Editing a nanobody against a KEOPS Pcc1-like subunit

The nanobody covers a surface where a helix lies beside a strand on its target, the Pcc1-like subunit of the KEOPS complex from Thermoprotei. The helix presents hydrophobic side chains next to charged ones, while the strand offers backbone groups for hydrogen bonding and a mix of acidic and basic residues.

The target sequence is: MYETKIIVKEIDERLIDTLYRSLLPEIMNPPNTKRSIAEIYRESDDITIIIRSKDLSSHRAALNTYLYLLNAVLSSINFLKSFHIDLDK

The starting nanobody is: DVQLVESGGGLVQAGGSLRVSCAASGRTRDILLSGWFRQAPGKEREFVAAIVWIVGSTYYADSVKGRFTISRDSAKNTVYLQMNSLKPEDTAVYYCAATNSFRRNKVPIEEGYKYWGQGTQVTVSS

Computed backbone of the complex, before any changes:
Amino acid sequence: MYETKIIVKEIDERLIDTLYRSLLPEIMNPPNTKRSIAEIYRESDDITIIIRSKDLSSHRAALNTYLYLLNAVLSSINFLKSFHIDLDK
Amino acid sequence: DVQLVESGGGLVQAGGSLRVSCAASGRTRDILLSGWFRQAPGKEREFVAAIVWIVGSTYYADSVKGRFTISRDSAKNTVYLQMNSLKPEDTAVYYCAATNSFRRNKVPIEEGYKYWGQGTQVTVSS
């Protein structure tokens, strides 16, 4: 089992809905639920995405998807943000 | 740091309607998912309905589909369960639940919810 946490810190309140609308459809309907699942948390102005995968190939694909979605939203809005990624076994 | 208070329970005749409410207070901005569970006497607590706050997607147990409607009022931090065509088997304590997380396979599961109310009694007479 592979696990990655992506922590998006100090998000502008105005961005929170946009991030959810981008991320939630993927979390709600992932293309391969048997090999990868994701979870999303909110704590104040921070959002955490936890990705868990059965094997490394599936984990890499899932991680790339979420990083792509995050980059698309955050780059196009041009806000100051910080990212923290913790890779766990 | 999130408190949930249910209201609107009571006694109603079979075939009737009732709406229960769940008011949230505290750190309500963090709520992503709200739901209703129920527990009849001598039974385990079971899932009824849930709603995802931002996108408004809803989930229902098969036993209540077409009869119950979950909704929310974001301005009031309140979730509603409109119960129509009530049956005696709907008699239960109804619990509001909420959480600051979302995971697809935990929507109908008590473990998916961090905050709970104390419940409101709904009794459906025949």

All structures here are computed, so every effect on binding is a prediction rather than a measurement. Each mutant is made from, and compared with, the parent sequence, meaning the best design so far. At the start, the nanobody's CDR2 loop rests on the helix, CDR3 runs along the strand and reaches the helix too, and CDR1 sits around target Tyr20 and Arg42.

The first mutant, Ser101Tyr in CDR3, is predicted to weaken binding greatly. Serine lies against target Tyr41, between nanobody residues that hydrogen-bond to the strand's backbone. With tyrosine, the complex cannot be modeled reliably, which suggests that a large ring does not fit where the chains run so close.

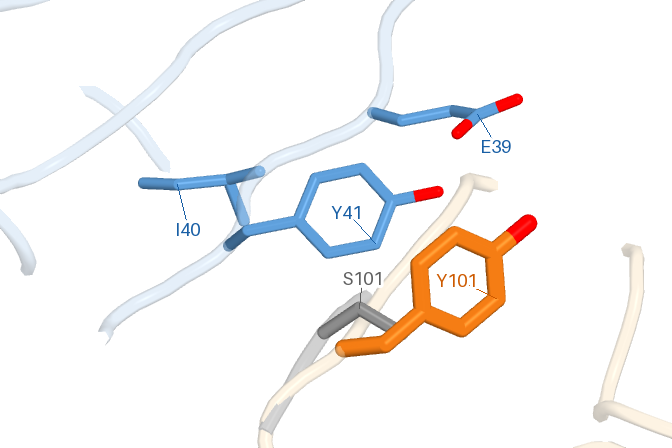
Ser101Tyr is shown with target Glu39, Ile40 and Tyr41, with the old side chain gray, the new one orange and the target residues blue. These views use one predicted model apiece and draw its polar contacts as dashes; the text goes by what most predictions agree on, which may be fewer bonds.

Val55Ile in CDR2 leaves predicted affinity about the same. Valine touches Leu24 on the target helix, whereas the slightly longer isoleucine meets target Arg21 and Met28. This looks like an even trade of contacts, and the parent sequence keeps valine.

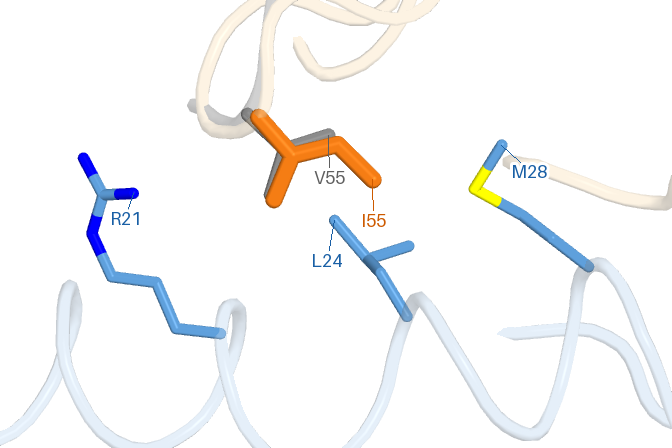
Val55Ile is shown with target Arg21, Leu24 and Met28.

Ser57Ile, also in CDR2, is computed to be unfavorable. Serine only grazes target Met28. Isoleucine packs against it, and nanobody Arg103 gains contact with target Ile37. These added contacts do not explain the decline, and the edit is dropped.

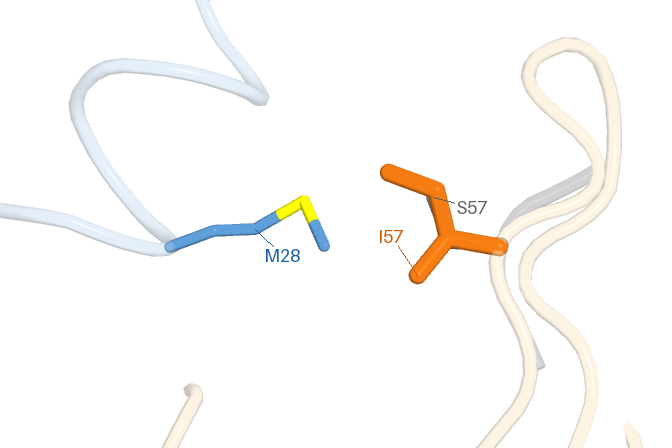
Ser57Ile is shown beside target Met28.

Ser57Met is disfavored by the calculation as well. The flexible methionine reaches target Met28, just as the branched isoleucine does. Since hydrophobic side chains of different shapes both fare worse, this site may prefer a small polar residue. More contact need not mean a better design.

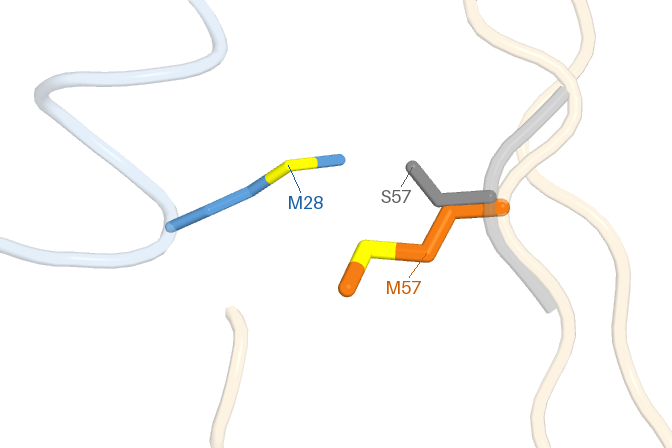
Ser57Met is shown beside target Met28.

With Ser101Pro, predicted affinity falls sharply. Serine's contact with target Tyr41 gives way to a complex with no dependable arrangement. Proline is compact, but its ring restricts the backbone, so position 101 may be sensitive to conformation as well as bulk.

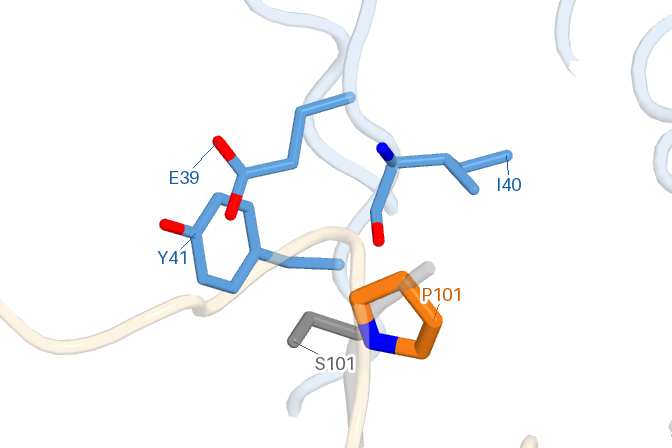
Ser101Pro is overlaid on the parent sequence's pose, near target Glu39, Ile40 and Tyr41.

The CDR3 pair Arg104Ile and Glu110Gln is computed to be strongly unfavorable. Arg104 hydrogen-bonds to the backbone of target Met28 and lies against that residue, Pro30 and Thr33, while nanobody Glu110 has no lasting contact. The mutant cannot be placed with confidence. Losing the arginine is the likelier cause, but the paired edits cannot be separated here.

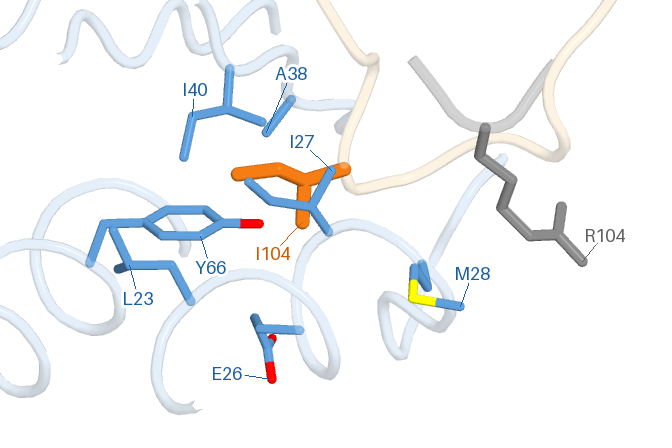
Arg104Ile is overlaid on the parent sequence's pose, with target residues including Ile27, Met28 and Ala38.

Phe102Tyr in CDR3 is predicted to strengthen binding. Phenylalanine bridges the target's helix and strand, touching Leu24, Ile27 and Met28 while its backbone pairs with that of Ile40. Tyrosine keeps all of this except the Leu24 contact, and nanobody Asp30 stops packing against target Arg42. No new hydrogen bond appears, so the contacts leave the gain unexplained, although a hydroxyl might suit a partly exposed ring. Tyr102 enters the parent sequence.

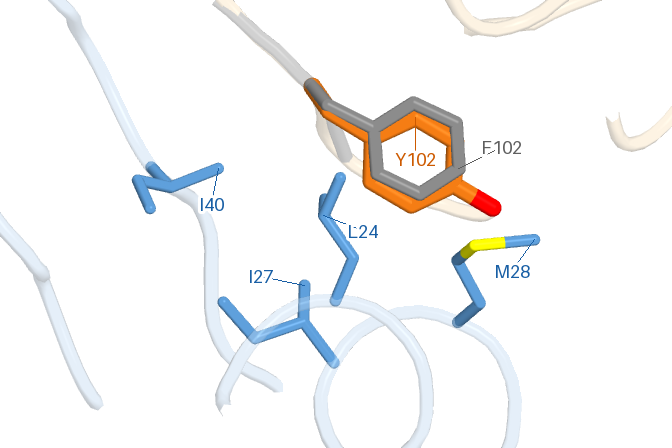
Phe102Tyr is shown with target Leu24, Ile27, Met28 and Ile40.

Ile54Ala in CDR2, together with Ser101Gly in CDR3, is favored by the calculation. Isoleucine lies against target Asp17, Tyr20 and Arg21, with a backbone hydrogen bond to Arg21, and alanine retains only the Tyr20 contact. Glycine merely brushes target Ile40 and Tyr41, where serine rested on Tyr41. Smaller residues may let the loops settle with less strain, though neither edit can be credited alone. Both are carried forward.

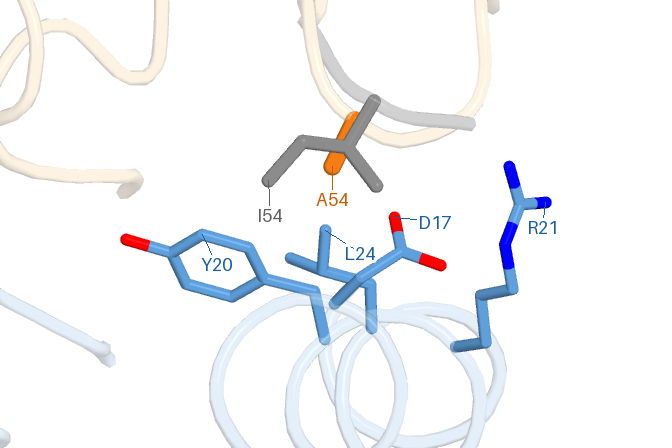
Ile54Ala is shown with target Asp17, Tyr20, Arg21 and Leu24.

Predicted affinity falls with Arg104Gln. In the current parent sequence, arginine bonds to the backbone of target Met28 and touches Thr33. Glutamine instead hydrogen-bonds to target Tyr66 and the backbones of Ile27 and Ala38, and packs broadly around them. Meanwhile, nanobody Leu32 and Val55 both lose target Leu24. The new local network may come at the expense of the fit along the helix, and arginine stays.

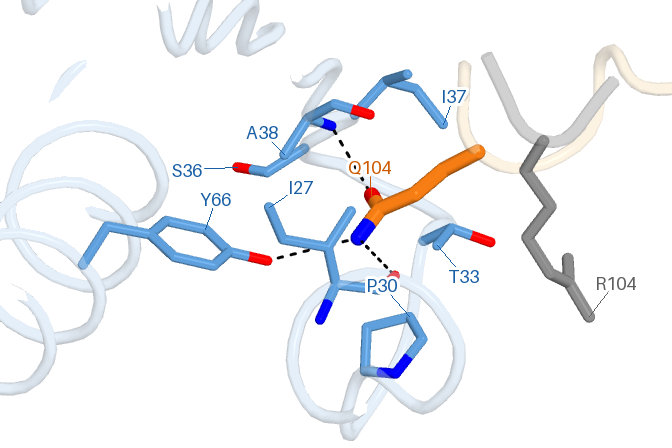
Arg104Gln is shown with target residues including Ile27, Pro30, Thr33, Ala38 and Tyr66.

Arg104Leu is heavily disfavored by the calculation. Leucine lies against target Met28 and Pro30, but its side chain cannot replace arginine's hydrogen bond to the backbone. Glutamine, which can donate such bonds, costs less, so this position seems to need a polar tip, preferably with arginine's reach.

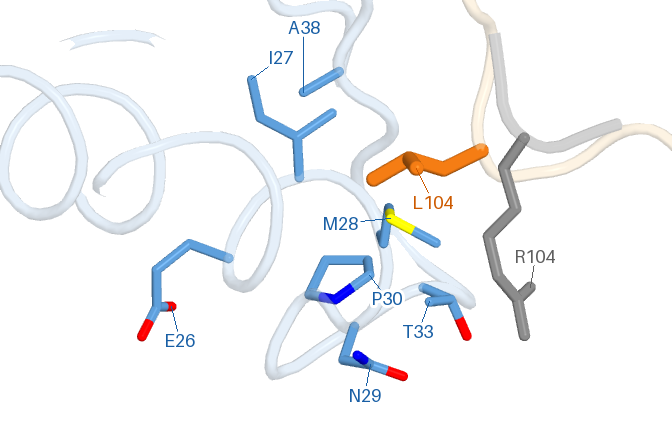
Arg104Leu is shown with target residues including Met28, Pro30 and Thr33.

Gly101Trp is predicted to weaken binding severely. Glycine skims target Ile40 and Tyr41, whereas tryptophan yields no trustworthy model of the complex. Along with the tyrosine result, this points to a shortage of room beside the strand.

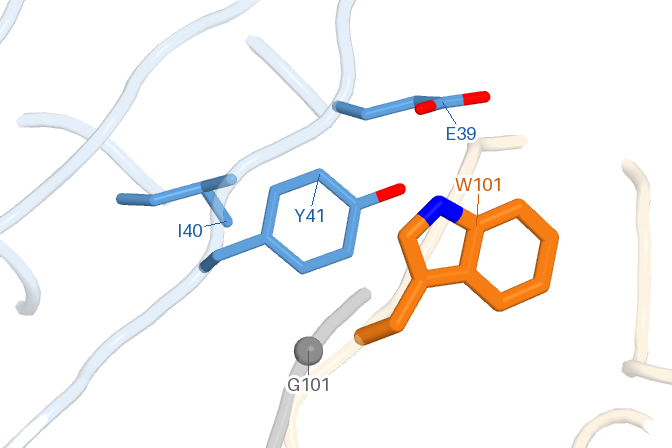
Gly101Trp is shown with target Glu39, Ile40 and Tyr41.

The calculation disfavors Tyr102Leu. Leucine preserves the backbone pairing with target Ile40 and the contact with Met28, but touches Leu24 in place of Ile27. Nearby contacts shift too, with nanobody Leu32 moving from target Leu24 to Ile40 and nanobody Val55 losing target Met28. Phenylalanine and tyrosine both reach target Ile27, so an aromatic ring may span this patch better.

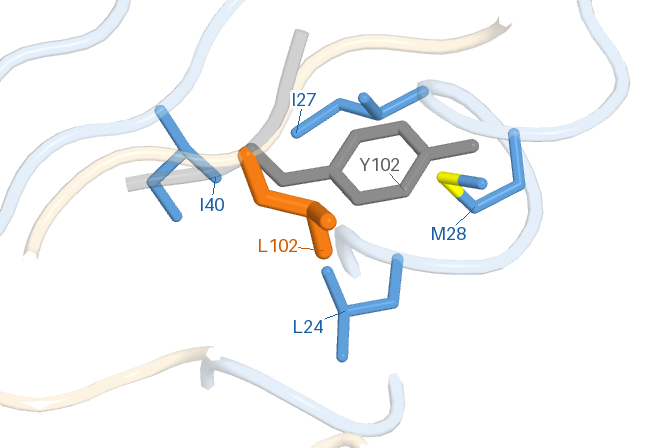
Tyr102Leu is shown with target Leu24, Ile27, Met28 and Ile40.

Arg27Lys in CDR1 is computed to be roughly neutral. Either side chain makes only glancing contact with target Ser44, and both are positively charged. A conservative swap at the rim plausibly changes little, and the parent sequence retains arginine.

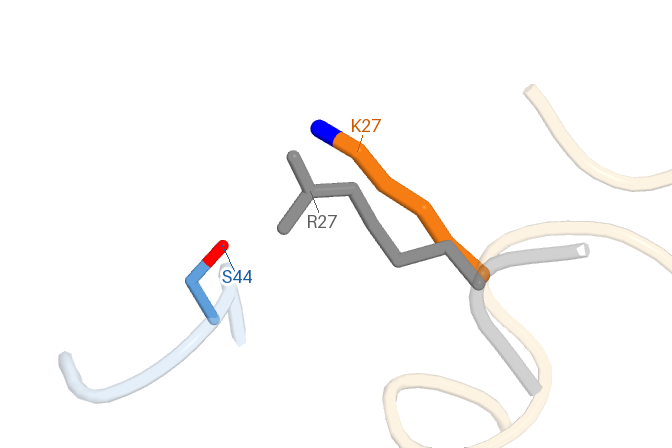
Arg27Lys is shown beside target Ser44.

With Leu32Val in CDR1, predicted affinity falls steeply. Leucine spans target Tyr20 and Leu24, while the shorter valine touches Tyr20 and Arg42. Nanobody Val55 also loses target Leu24, and nanobody Asp30 loses its salt bridge to target Arg42. New contacts, including a hydrogen bond from nanobody Arg27 to target Ser44, apparently do not compensate. Leucine's shape may help seat both CDR1 and CDR2.

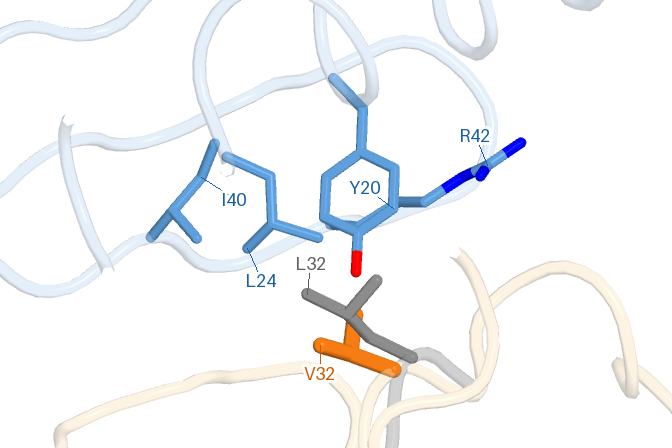
Leu32Val is shown with target Tyr20, Leu24, Ile40 and Arg42.

The mutant combining Leu32Ile and Arg104Ile is computed to be highly unfavorable. It alters both the side chain on target Tyr20 and Leu24 and the one bonded to the backbone of target Met28, and no reliable binding arrangement emerges. Other edits show that each position is sensitive, so the loss cannot be assigned to either alone.

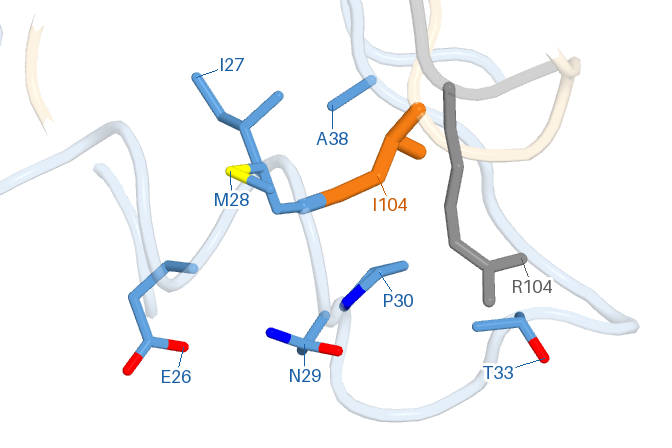
Arg104Ile is shown with target residues including Ile27, Met28, Pro30 and Thr33.

Val55Tyr is predicted to weaken binding by a wide margin. Valine now sits on target Leu24 and Met28. Tyrosine leaves Met28, lies along target Arg21, Leu24 and Pro25, and hydrogen-bonds to the Arg21 backbone. Although some neighbors gain contacts, nanobody Leu32 loses target Leu24 and nanobody Asp30 loses target Glu43. Given that isoleucine was tolerated earlier, the much larger ring probably disturbs the surrounding fit.

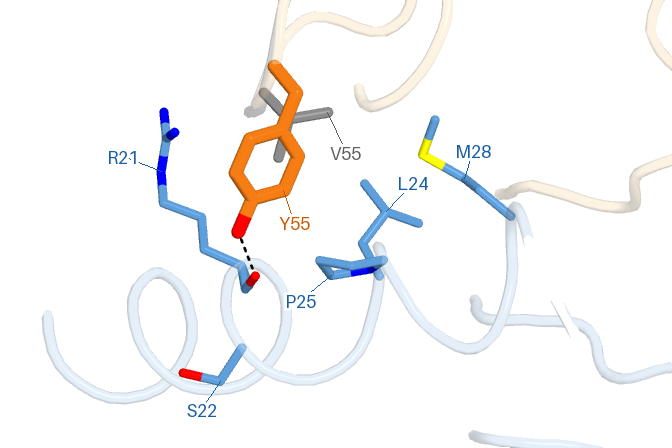
Val55Tyr is shown with target Arg21, Ser22, Leu24, Pro25 and Met28.

Asn100Trp in CDR3 is strongly disfavored by the calculation. Asparagine uses both its backbone and its side chain to hydrogen-bond to the backbone of target Arg42. With tryptophan, the nanobody's placement becomes uncertain. The bulky indole probably cannot reproduce the small amide's geometry and may crowd the strand.

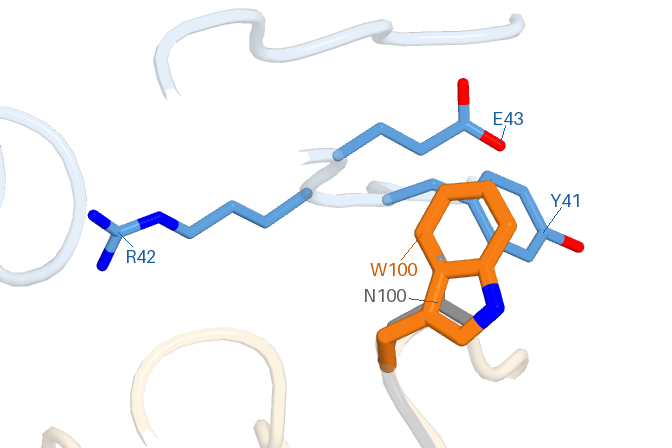
Asn100Trp is overlaid on the parent sequence's pose, near target Tyr41, Arg42 and Glu43.

With Arg103Asn in CDR3, predicted affinity rises. Arginine forms a salt bridge with target Glu39 but also lies near the positive charge of target Arg52. Neutral asparagine still rests on Glu39 and hydrogen-bonds to it. In addition, nanobody Arg104 gains target Pro30 and Ile37, and nanobody Asn105 also reaches that isoleucine. Relief of repulsion and closer packing plausibly outweigh the lost salt bridge. Asn103 joins the parent sequence.

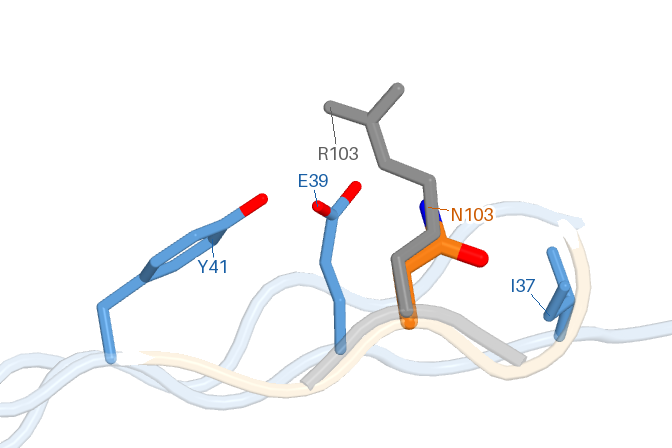
Arg103Asn is shown with target Ile37, Glu39 and Tyr41.

Asn103Asp is computed to be unfavorable. Aspartate has nearly the same shape as asparagine, but it replaces the hydrogen bond to target Glu39 with a close approach of negative charges. Nanobody Arg104 and Asn105 also lose target Ile37. With target Glu39 and Arg52 both nearby, either charge seems to meet some repulsion, and the neutral amide is kept.

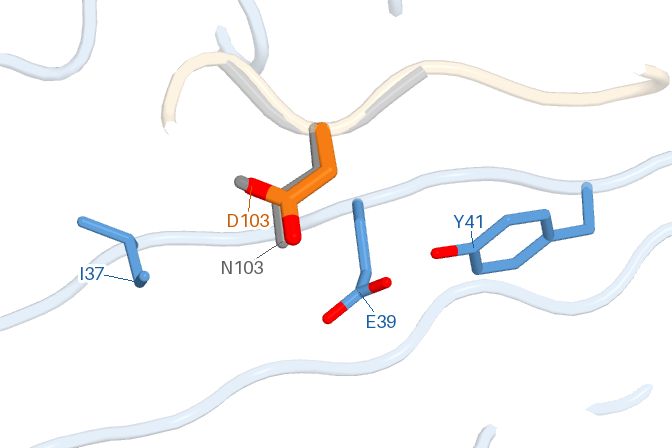
Asn103Asp is shown with target Ile37, Glu39 and Tyr41.

The best design overall carries Ile54Ala, Ser101Gly, Phe102Tyr and Arg103Asn. The calculation favors it by a large margin over the starting nanobody, and its interface is modeled with confidence.

Its sequence is: DVQLVESGGGLVQAGGSLRVSCAASGRTRDILLSGWFRQAPGKEREFVAAIVWAVGSTYYADSVKGRFTISRDSAKNTVYLQMNSLKPEDTAVYYCAATNGYNRNKVPIEEGYKYWGQGTQVTVSS

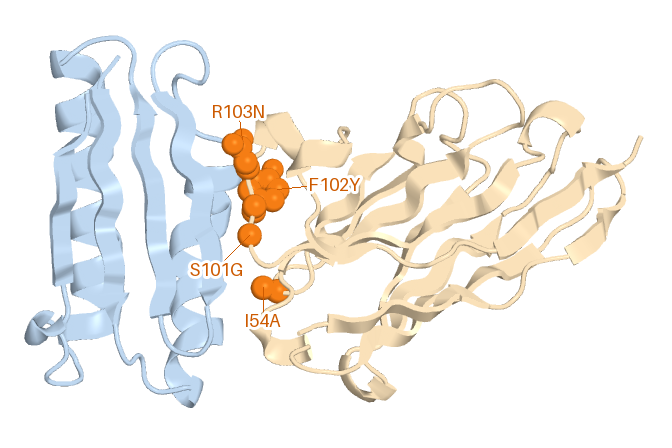
The whole final complex is shown with the target pale blue, the nanobody pale orange and the side chains that differ from the start as orange spheres.

Against this target, the predictions favor a CDR3 that lies close along the strand. Nanobody Asn100 and Tyr102 pair with the backbones of target Arg42 and Ile40, and the aromatic ring, best as tyrosine, covers target Ile27 and Met28. Between them, nanobody position 101 appears to need a small, flexible residue. Position 103 does best with a neutral hydrogen-bond donor facing target Glu39, and position 104 with an arginine that reaches the backbone of target Met28.

Along the helix, the predictions favor modest hydrophobic side chains: nanobody Leu32 on target Tyr20 and Leu24, and nanobody Val55 on target Leu24 and Met28. Alanine suits nanobody position 54, though its benefit is seen only together with Gly101. Nanobody Arg29 and Asp30 form modeled salt bridges to target Glu13 and Arg42, respectively, but no edit tests their importance.

In the nanobody, the calculations argue against large rings at 55, 100 and 101, proline at 101, valine at 32, larger hydrophobic residues at 57, a charge at 103 and an aliphatic side chain at 104. They favor preserving the strand pairing and the fit on the helix over simply adding contacts.